Side-chain choices for a minibinder against the CG43867 PH domain

The target is the pleckstrin homology (PH) domain of CG43867, an uncharacterized protein from Drosophila melanogaster.

Target sequence: KPTVQGWVTKVKNGHPKKCWCVLLGKMFLYFKAPAETNPLGQINMRDARVEEVEHVSDSDSEEREDAAQDQARLTVAIYPAHQGPTYLILSGKPERDNWLYHLTVVSG

The binder is a 70-residue miniprotein. Starting sequence: EENTYEDDDSLEALLIRLEELRDNLAWARGVLAEFEREGTASPKMVQLVKNLIPIFKRNIARTKRKIAAQ

The target's site combines hydrophobic strand residues (Leu24, Met27, Leu29, Phe31), a loop running from Pro34 to Pro39, and a polar stretch that includes Gln42, Asn44 and Arg46. The binder faces it with two helices, preceded by an N-terminal loop. All structures and binding effects here are computed, and only experiments could confirm them. Each mutant is made from, and compared with, the best design so far, called the incumbent.

What would you expect from mutating the binder's aspartate 7 to glutamate?

Prediction: Roughly unchanged binding. Neither side chain makes a lasting contact with the target from this loop position, so lengthening the acid apparently offers nothing. The starting design remains the incumbent.

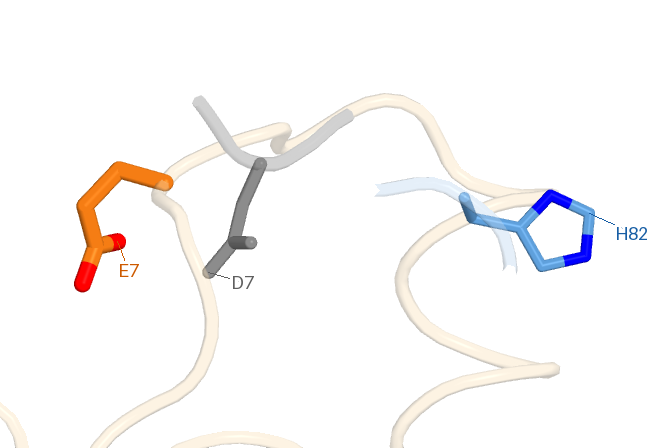
Aspartate 7 to glutamate, with the old side chain gray, the new one orange and target His82 blue. Each close-up shows one of several predicted models, with close polar atoms joined by dashes; the text follows the consensus of the predictions, so the two can differ.

Claim: the leucine 52 to tryptophan mutant and the incumbent are predicted to bind about equally. True or false?

Prediction: False; the mutant binds far worse. Leu52, on the second helix, rests against target Leu29 and Pro39. With tryptophan, the binder cannot be placed reliably on the target. The bulky indole may not fit, and leucine stays.

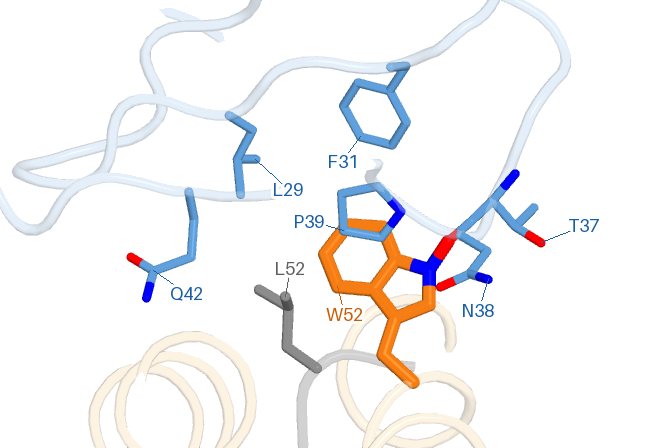
Leucine 52 to tryptophan, with target Leu29, Phe31, Pro39 and Gln42.

Is the glutamate 6 to serine mutant expected to bind less or more avidly than the incumbent?

Prediction: About equally avidly. Glu6, in the binder's loop, has no regular partner on the target, and serine only grazes target His82. The charge seems dispensable, and the mutation is not kept.

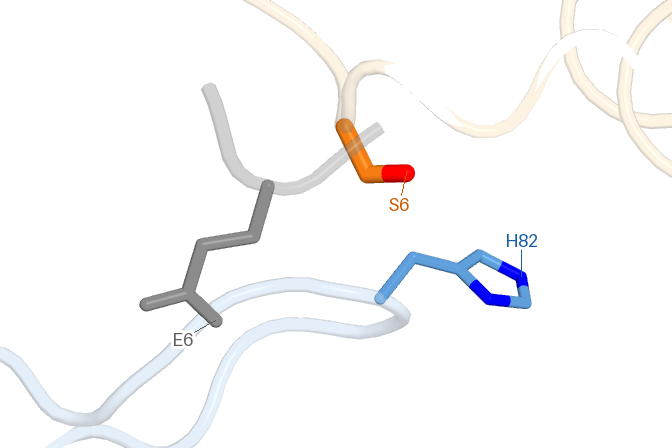
Glutamate 6 to serine, with target His82 and the old binder overlaid on the new pose.

What should happen if the binder's leucine 48 is changed to isoleucine?

Prediction: Expect much stronger binding. Leu48, on the second helix, lies against target Phe31. Isoleucine keeps that contact and adds target Thr37, although binder Lys44 loses its packing against target Ala35. Branching closer to the backbone probably suits the space between strand and loop while keeping it hydrophobic. This mutant becomes the incumbent.

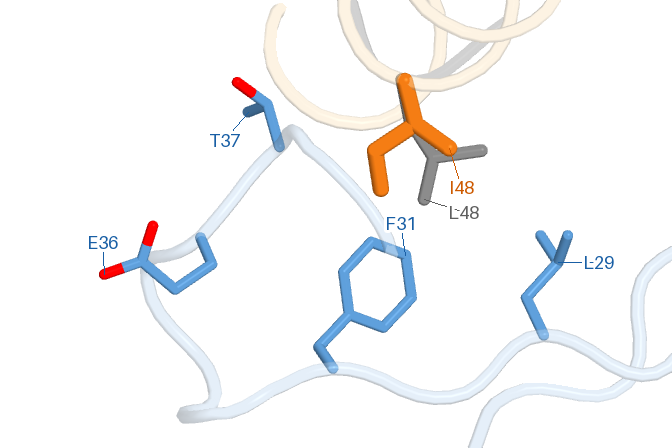
Leucine 48 to isoleucine, with target Leu29, Phe31, Glu36 and Thr37.

Claim: mutating asparagine 51 to histidine leaves predicted binding about the same. True or false?

Prediction: False; the mutant binds worse. From the second helix, Asn51 hydrogen-bonds to target Thr37 and Asn38 and to the Thr37 backbone. Histidine keeps the Thr37 bonds and packs against both residues, but bonds to Asn38 through its backbone instead. Binder Asp23 also gains a hydrogen bond to target Asn44. These contacts do not readily explain the loss. Asn51 stays.

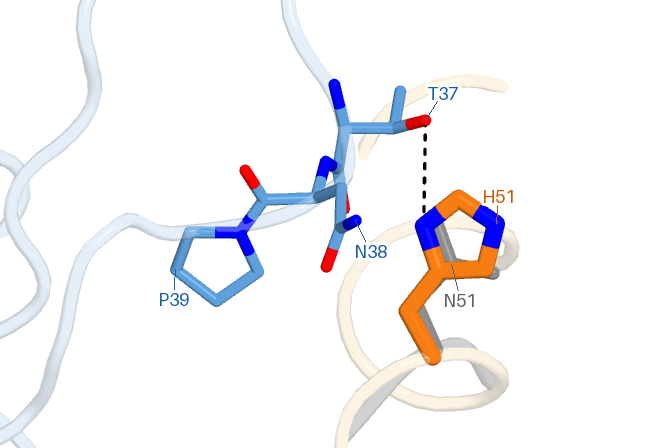
Asparagine 51 to histidine, with target Thr37, Asn38 and Pro39.

Would you expect the tyrosine 5 to serine mutant to bind less or more avidly?

Prediction: About equally avidly. The binder's loop residue Tyr5 only brushes target Gln83, and serine makes no persistent contact. The ring appears to contribute little, and the incumbent stands.

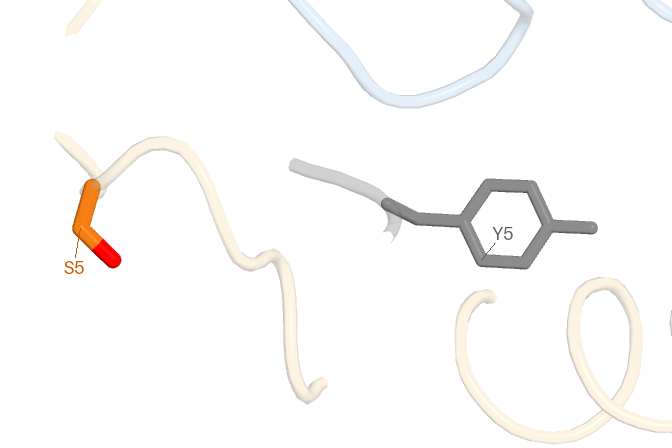
Tyrosine 5 to serine, with the old binder overlaid on the new pose and no target residue near enough to draw.

What would you expect from tyrosine 5 to leucine?

Prediction: Roughly unchanged binding. Leucine also gives up the light touch on target Gln83, while binder Glu20 gains a hydrogen bond to target His82 without evident benefit. Aromatic, small polar and aliphatic side chains all fare alike here, and Tyr5 remains.

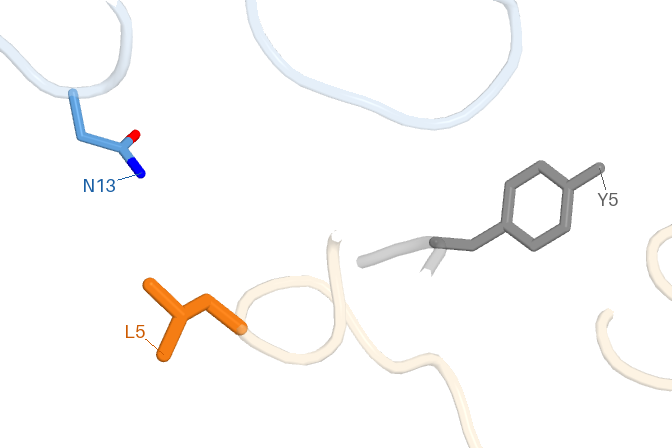
Tyrosine 5 to leucine, with target Asn13 and the old binder overlaid on the new pose.

Claim: the tryptophan 27 to tyrosine mutant matches the incumbent in computed binding. True or false?

Prediction: True, approximately. Trp27, on the first helix, packs against target Leu24 and Met27. Tyrosine sits against target Lys26 and Met27 and hydrogen-bonds to the Lys26 backbone. The new contacts plausibly offset the loss of Leu24. Trp27 is retained.

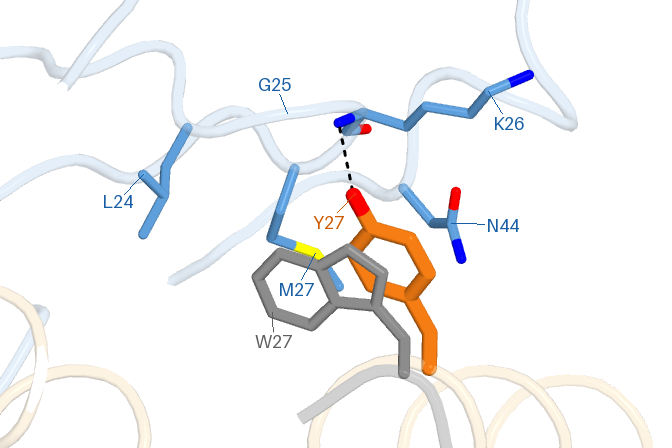
Tryptophan 27 to tyrosine, with target Leu24, Gly25, Lys26, Met27 and Asn44.

Is the lysine 44 to histidine mutant predicted to bind less or more avidly?

Prediction: More avidly. Lys44, on the second helix, hydrogen-bonds to the backbone of target Pro34. Histidine preserves this bond and lays its ring against target Ala35 and Thr37. A compact side chain that both bonds and packs seems to suit this target loop. His44 joins Ile48 in the incumbent.

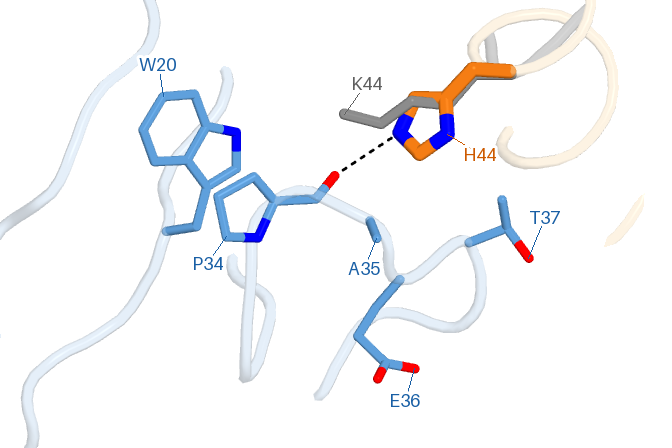
Lysine 44 to histidine, with target Trp20, Pro34, Ala35, Glu36 and Thr37.

What should follow from mutating phenylalanine 56 to glutamate?

Prediction: Expect little change in binding. Phe56, on the second helix, leans on target Gln42, whereas glutamate hydrogen-bonds to it. Binder Glu2 also gains packing and a hydrogen bond with target Tyr30, and binder Asn3 bonds to the backbone of target Leu40. Polar contacts may compensate for the missing ring. The incumbent keeps Phe56.

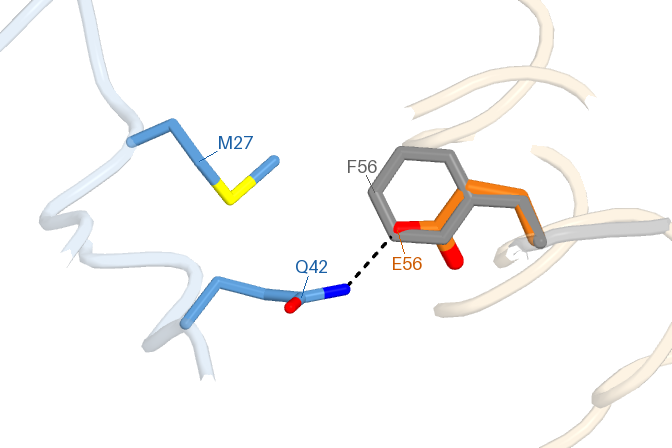
Phenylalanine 56 to glutamate, with target Met27 and Gln42.

Claim: mutating histidine 44 to phenylalanine makes little difference to predicted binding. True or false?

Prediction: False; the mutant binds worse. Phenylalanine lies along target Ala35, Glu36 and Thr37 but cannot make histidine's hydrogen bond to the Pro34 backbone. This suggests that packing alone falls short here, so His44 stays.

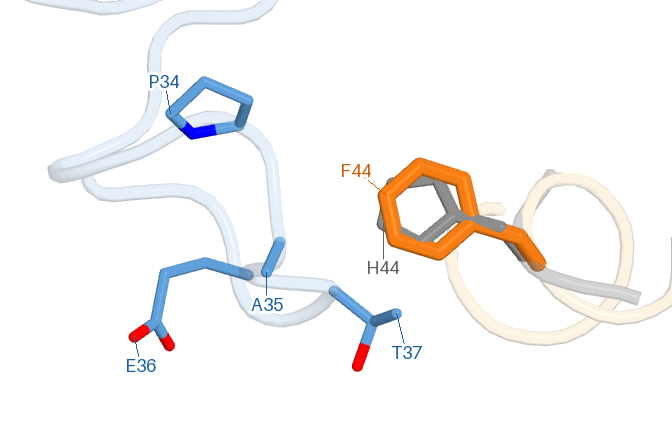
Histidine 44 to phenylalanine, with target Pro34, Ala35, Glu36 and Thr37.

Would you expect the phenylalanine 56 to leucine mutant to bind less or more avidly?

Prediction: Less avidly. Leucine scarcely reaches target Gln42, which phenylalanine packs against, and binder Leu52 loses its contact with target Pro39. Since glutamate is tolerated, position 56 probably needs to engage Gln42, whether by packing or by hydrogen bonding. The mutation is dropped.

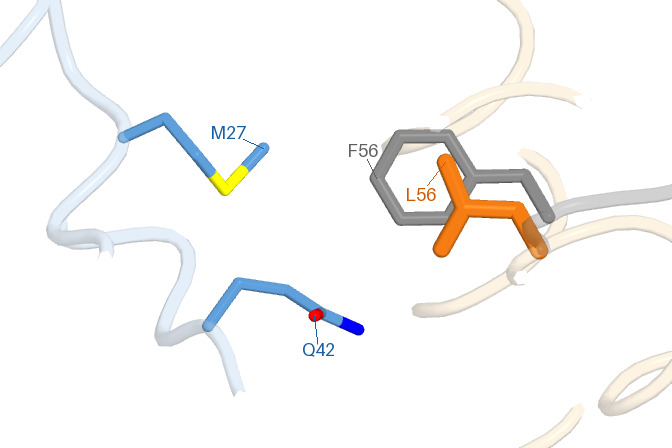
Phenylalanine 56 to leucine, with target Met27 and Gln42.

What would you expect from isoleucine 48 to glutamate?

Prediction: Much weaker binding, most likely. Ile48 nestles against target Phe31 and Thr37, whereas the mutant yields no trustworthy bound arrangement from which to read contacts. Burying a charge beside an aromatic ring is costly, which may be the cause. Ile48 is kept.

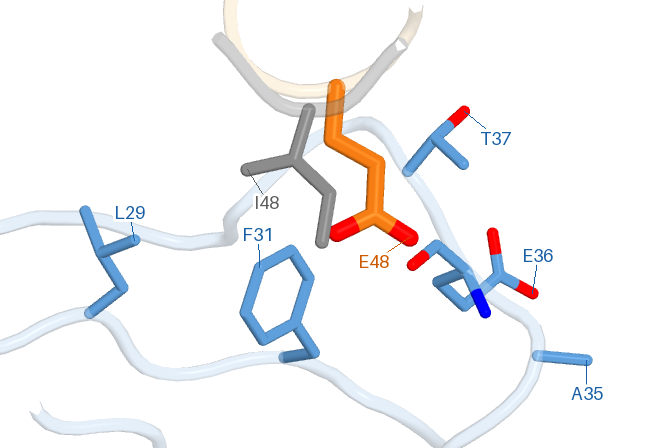
Isoleucine 48 to glutamate, overlaid on the earlier design's pose, with target Leu29, Phe31, Ala35, Glu36 and Thr37.

Claim: the glutamate 19 to aspartate mutant and the incumbent are predicted to bind about equally. True or false?

Prediction: False; the mutant binds better. Glu19, on the first helix, has no stable target contact, but aspartate forms a salt bridge with target Arg46. Binder Glu20 and Asp23 gain packing against target Asn44 and Arg46 respectively, while binder Asn51 loses packing against target Asn38. The shorter acid presumably holds its charge in a better place. Asp19 enters the incumbent.

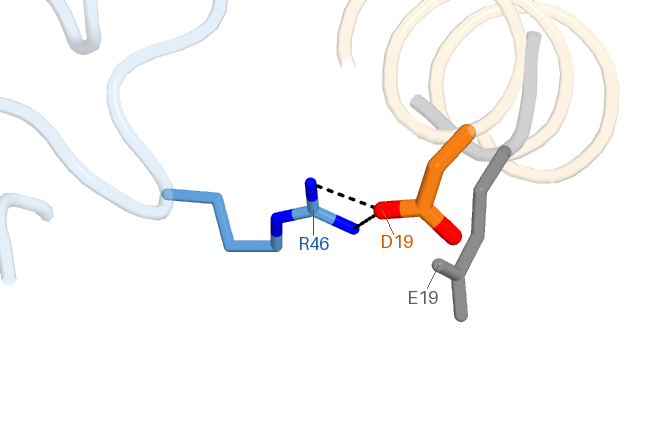
Glutamate 19 to aspartate, with target Arg46.

Is the glutamate 2 to lysine mutant expected to bind less or more avidly?

Prediction: About equally avidly. Although the binder's loop residue Glu2 pairs with target Lys10 in the starting design, it has no settled contact in the incumbent, and lysine finds none either. That may be why reversing the charge matters so little. Glu2 remains.

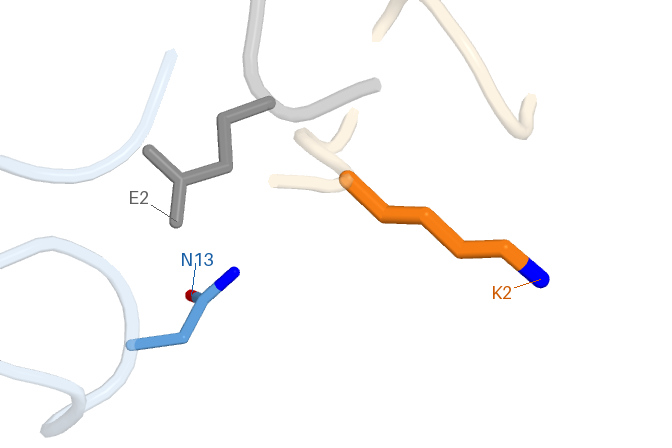
Glutamate 2 to lysine, with target Asn13 and the old binder overlaid on the new pose.

What would you expect from leucine 52 to tryptophan, now that the binder carries Asp19, His44 and Ile48?

Prediction: Much weaker binding again. Tryptophan retains leucine's contacts with target Leu29 and Pro39 and extends to Gly41 and Gln42, but binder His44 loses a hydrogen bond to the backbone of target Glu36. The large ring may nudge the helix out of its preferred seat, so touching more residues need not help. Leu52 stays.

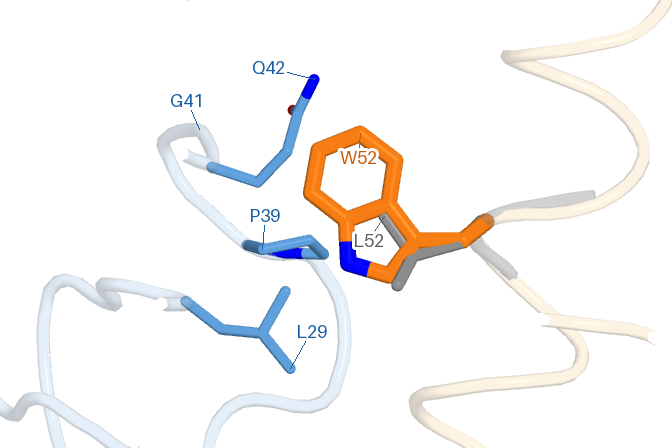
Leucine 52 to tryptophan, with target Leu29, Pro39, Gly41 and Gln42.

Claim: mutating glutamate 20 to aspartate leaves computed binding about the same. True or false?

Prediction: False; the mutant binds worse. Glu20, on the first helix, rests against target Asn44. Aspartate instead forms a salt bridge with target Arg46 and sits near the like-charged target Asp47. Binder Asp19 loses its own bridge to Arg46, and binder Asp23 its hydrogen bond to Asn44. The new pairing seems to cost more than it returns, and Glu20 is retained.

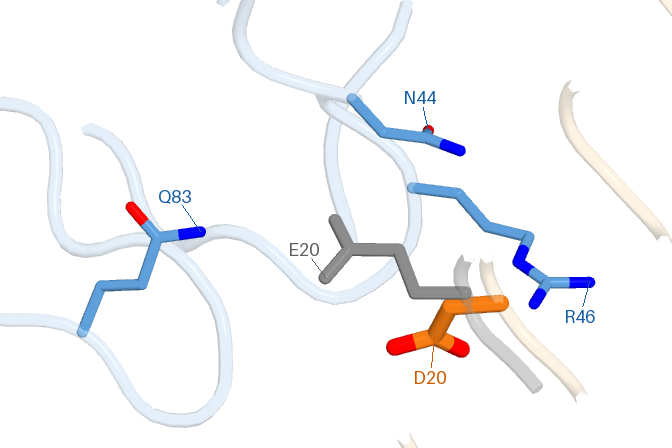
Glutamate 20 to aspartate, with target Asn44, Arg46 and Gln83.

Is the aspartate 19 to tyrosine mutant predicted to bind less or more avidly?

Prediction: Less avidly. Tyrosine forfeits the salt bridge to target Arg46 and makes no lasting contact in its place. Binder Glu20 also loses its packing against target Asn44 and comes near target Asp47. This supports the inference that the bridge from position 19 matters. Asp19 stays.

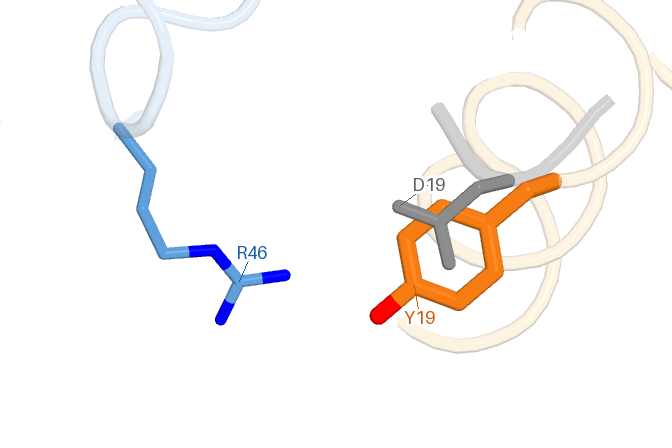
Aspartate 19 to tyrosine, with target Arg46.

What should follow from mutating glutamate 1 to leucine?

Prediction: Expect roughly unchanged binding. At the tip of the binder's loop, glutamate skims target Tyr30 and Leu40, and leucine skims Pro39 and Leu40. Neither appears close enough to matter, and the incumbent stands.

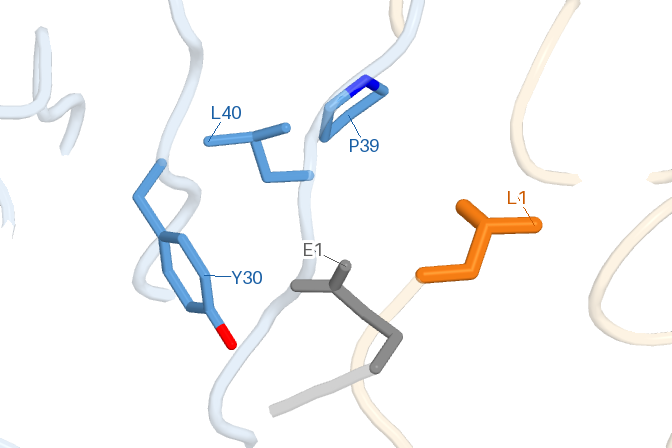
Glutamate 1 to leucine, with target Tyr30, Pro39 and Leu40.

The best design overall combines leucine 48 to isoleucine, lysine 44 to histidine and glutamate 19 to aspartate. It is predicted to bind far better than the starting design, and its interface is modelled with confidence.

Final sequence: EENTYEDDDSLEALLIRLDELRDNLAWARGVLAEFEREGTASPHMVQIVKNLIPIFKRNIARTKRKIAAQ

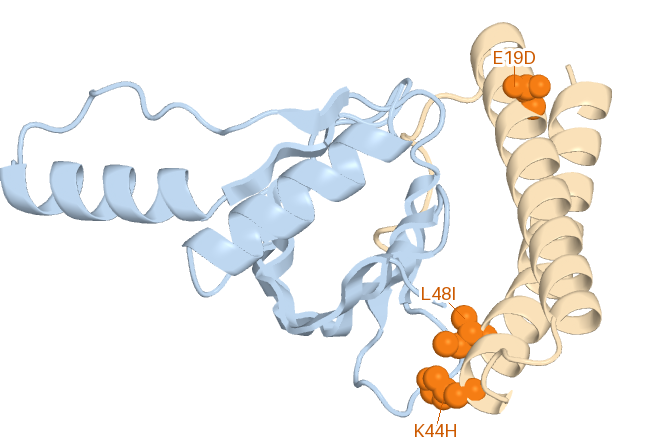
The whole final complex, with the target pale blue, the binder pale orange and the side chains that differ from the start as orange spheres.

For this target, the predictions favor medium-sized aliphatic side chains on the binder's second helix: Ile48 against target Phe31 and Thr37, and Leu52 against target Leu29 and Pro39. Along the target's loop they favor hydrogen bonding, from a histidine at binder position 44 that also packs and an asparagine at 51. Position 56 does about equally well with phenylalanine or glutamate, both of which engage target Gln42.

On the first helix, they favor a short acid at 19, which joins binder Asp23 in pairing with target Arg46, and the longer glutamate at 20, beside target Asn44. Either tryptophan or tyrosine at 27 can cover target Met27. The mutations tried in the N-terminal loop make little difference.

The predictions argue against tryptophan's bulk at 52 and an acid at 48 above all. They also disfavor a ring that cannot hydrogen-bond at 44, histidine at 51, leucine at 56, and mutations at 19 or 20 that break the salt bridge between binder Asp19 and target Arg46.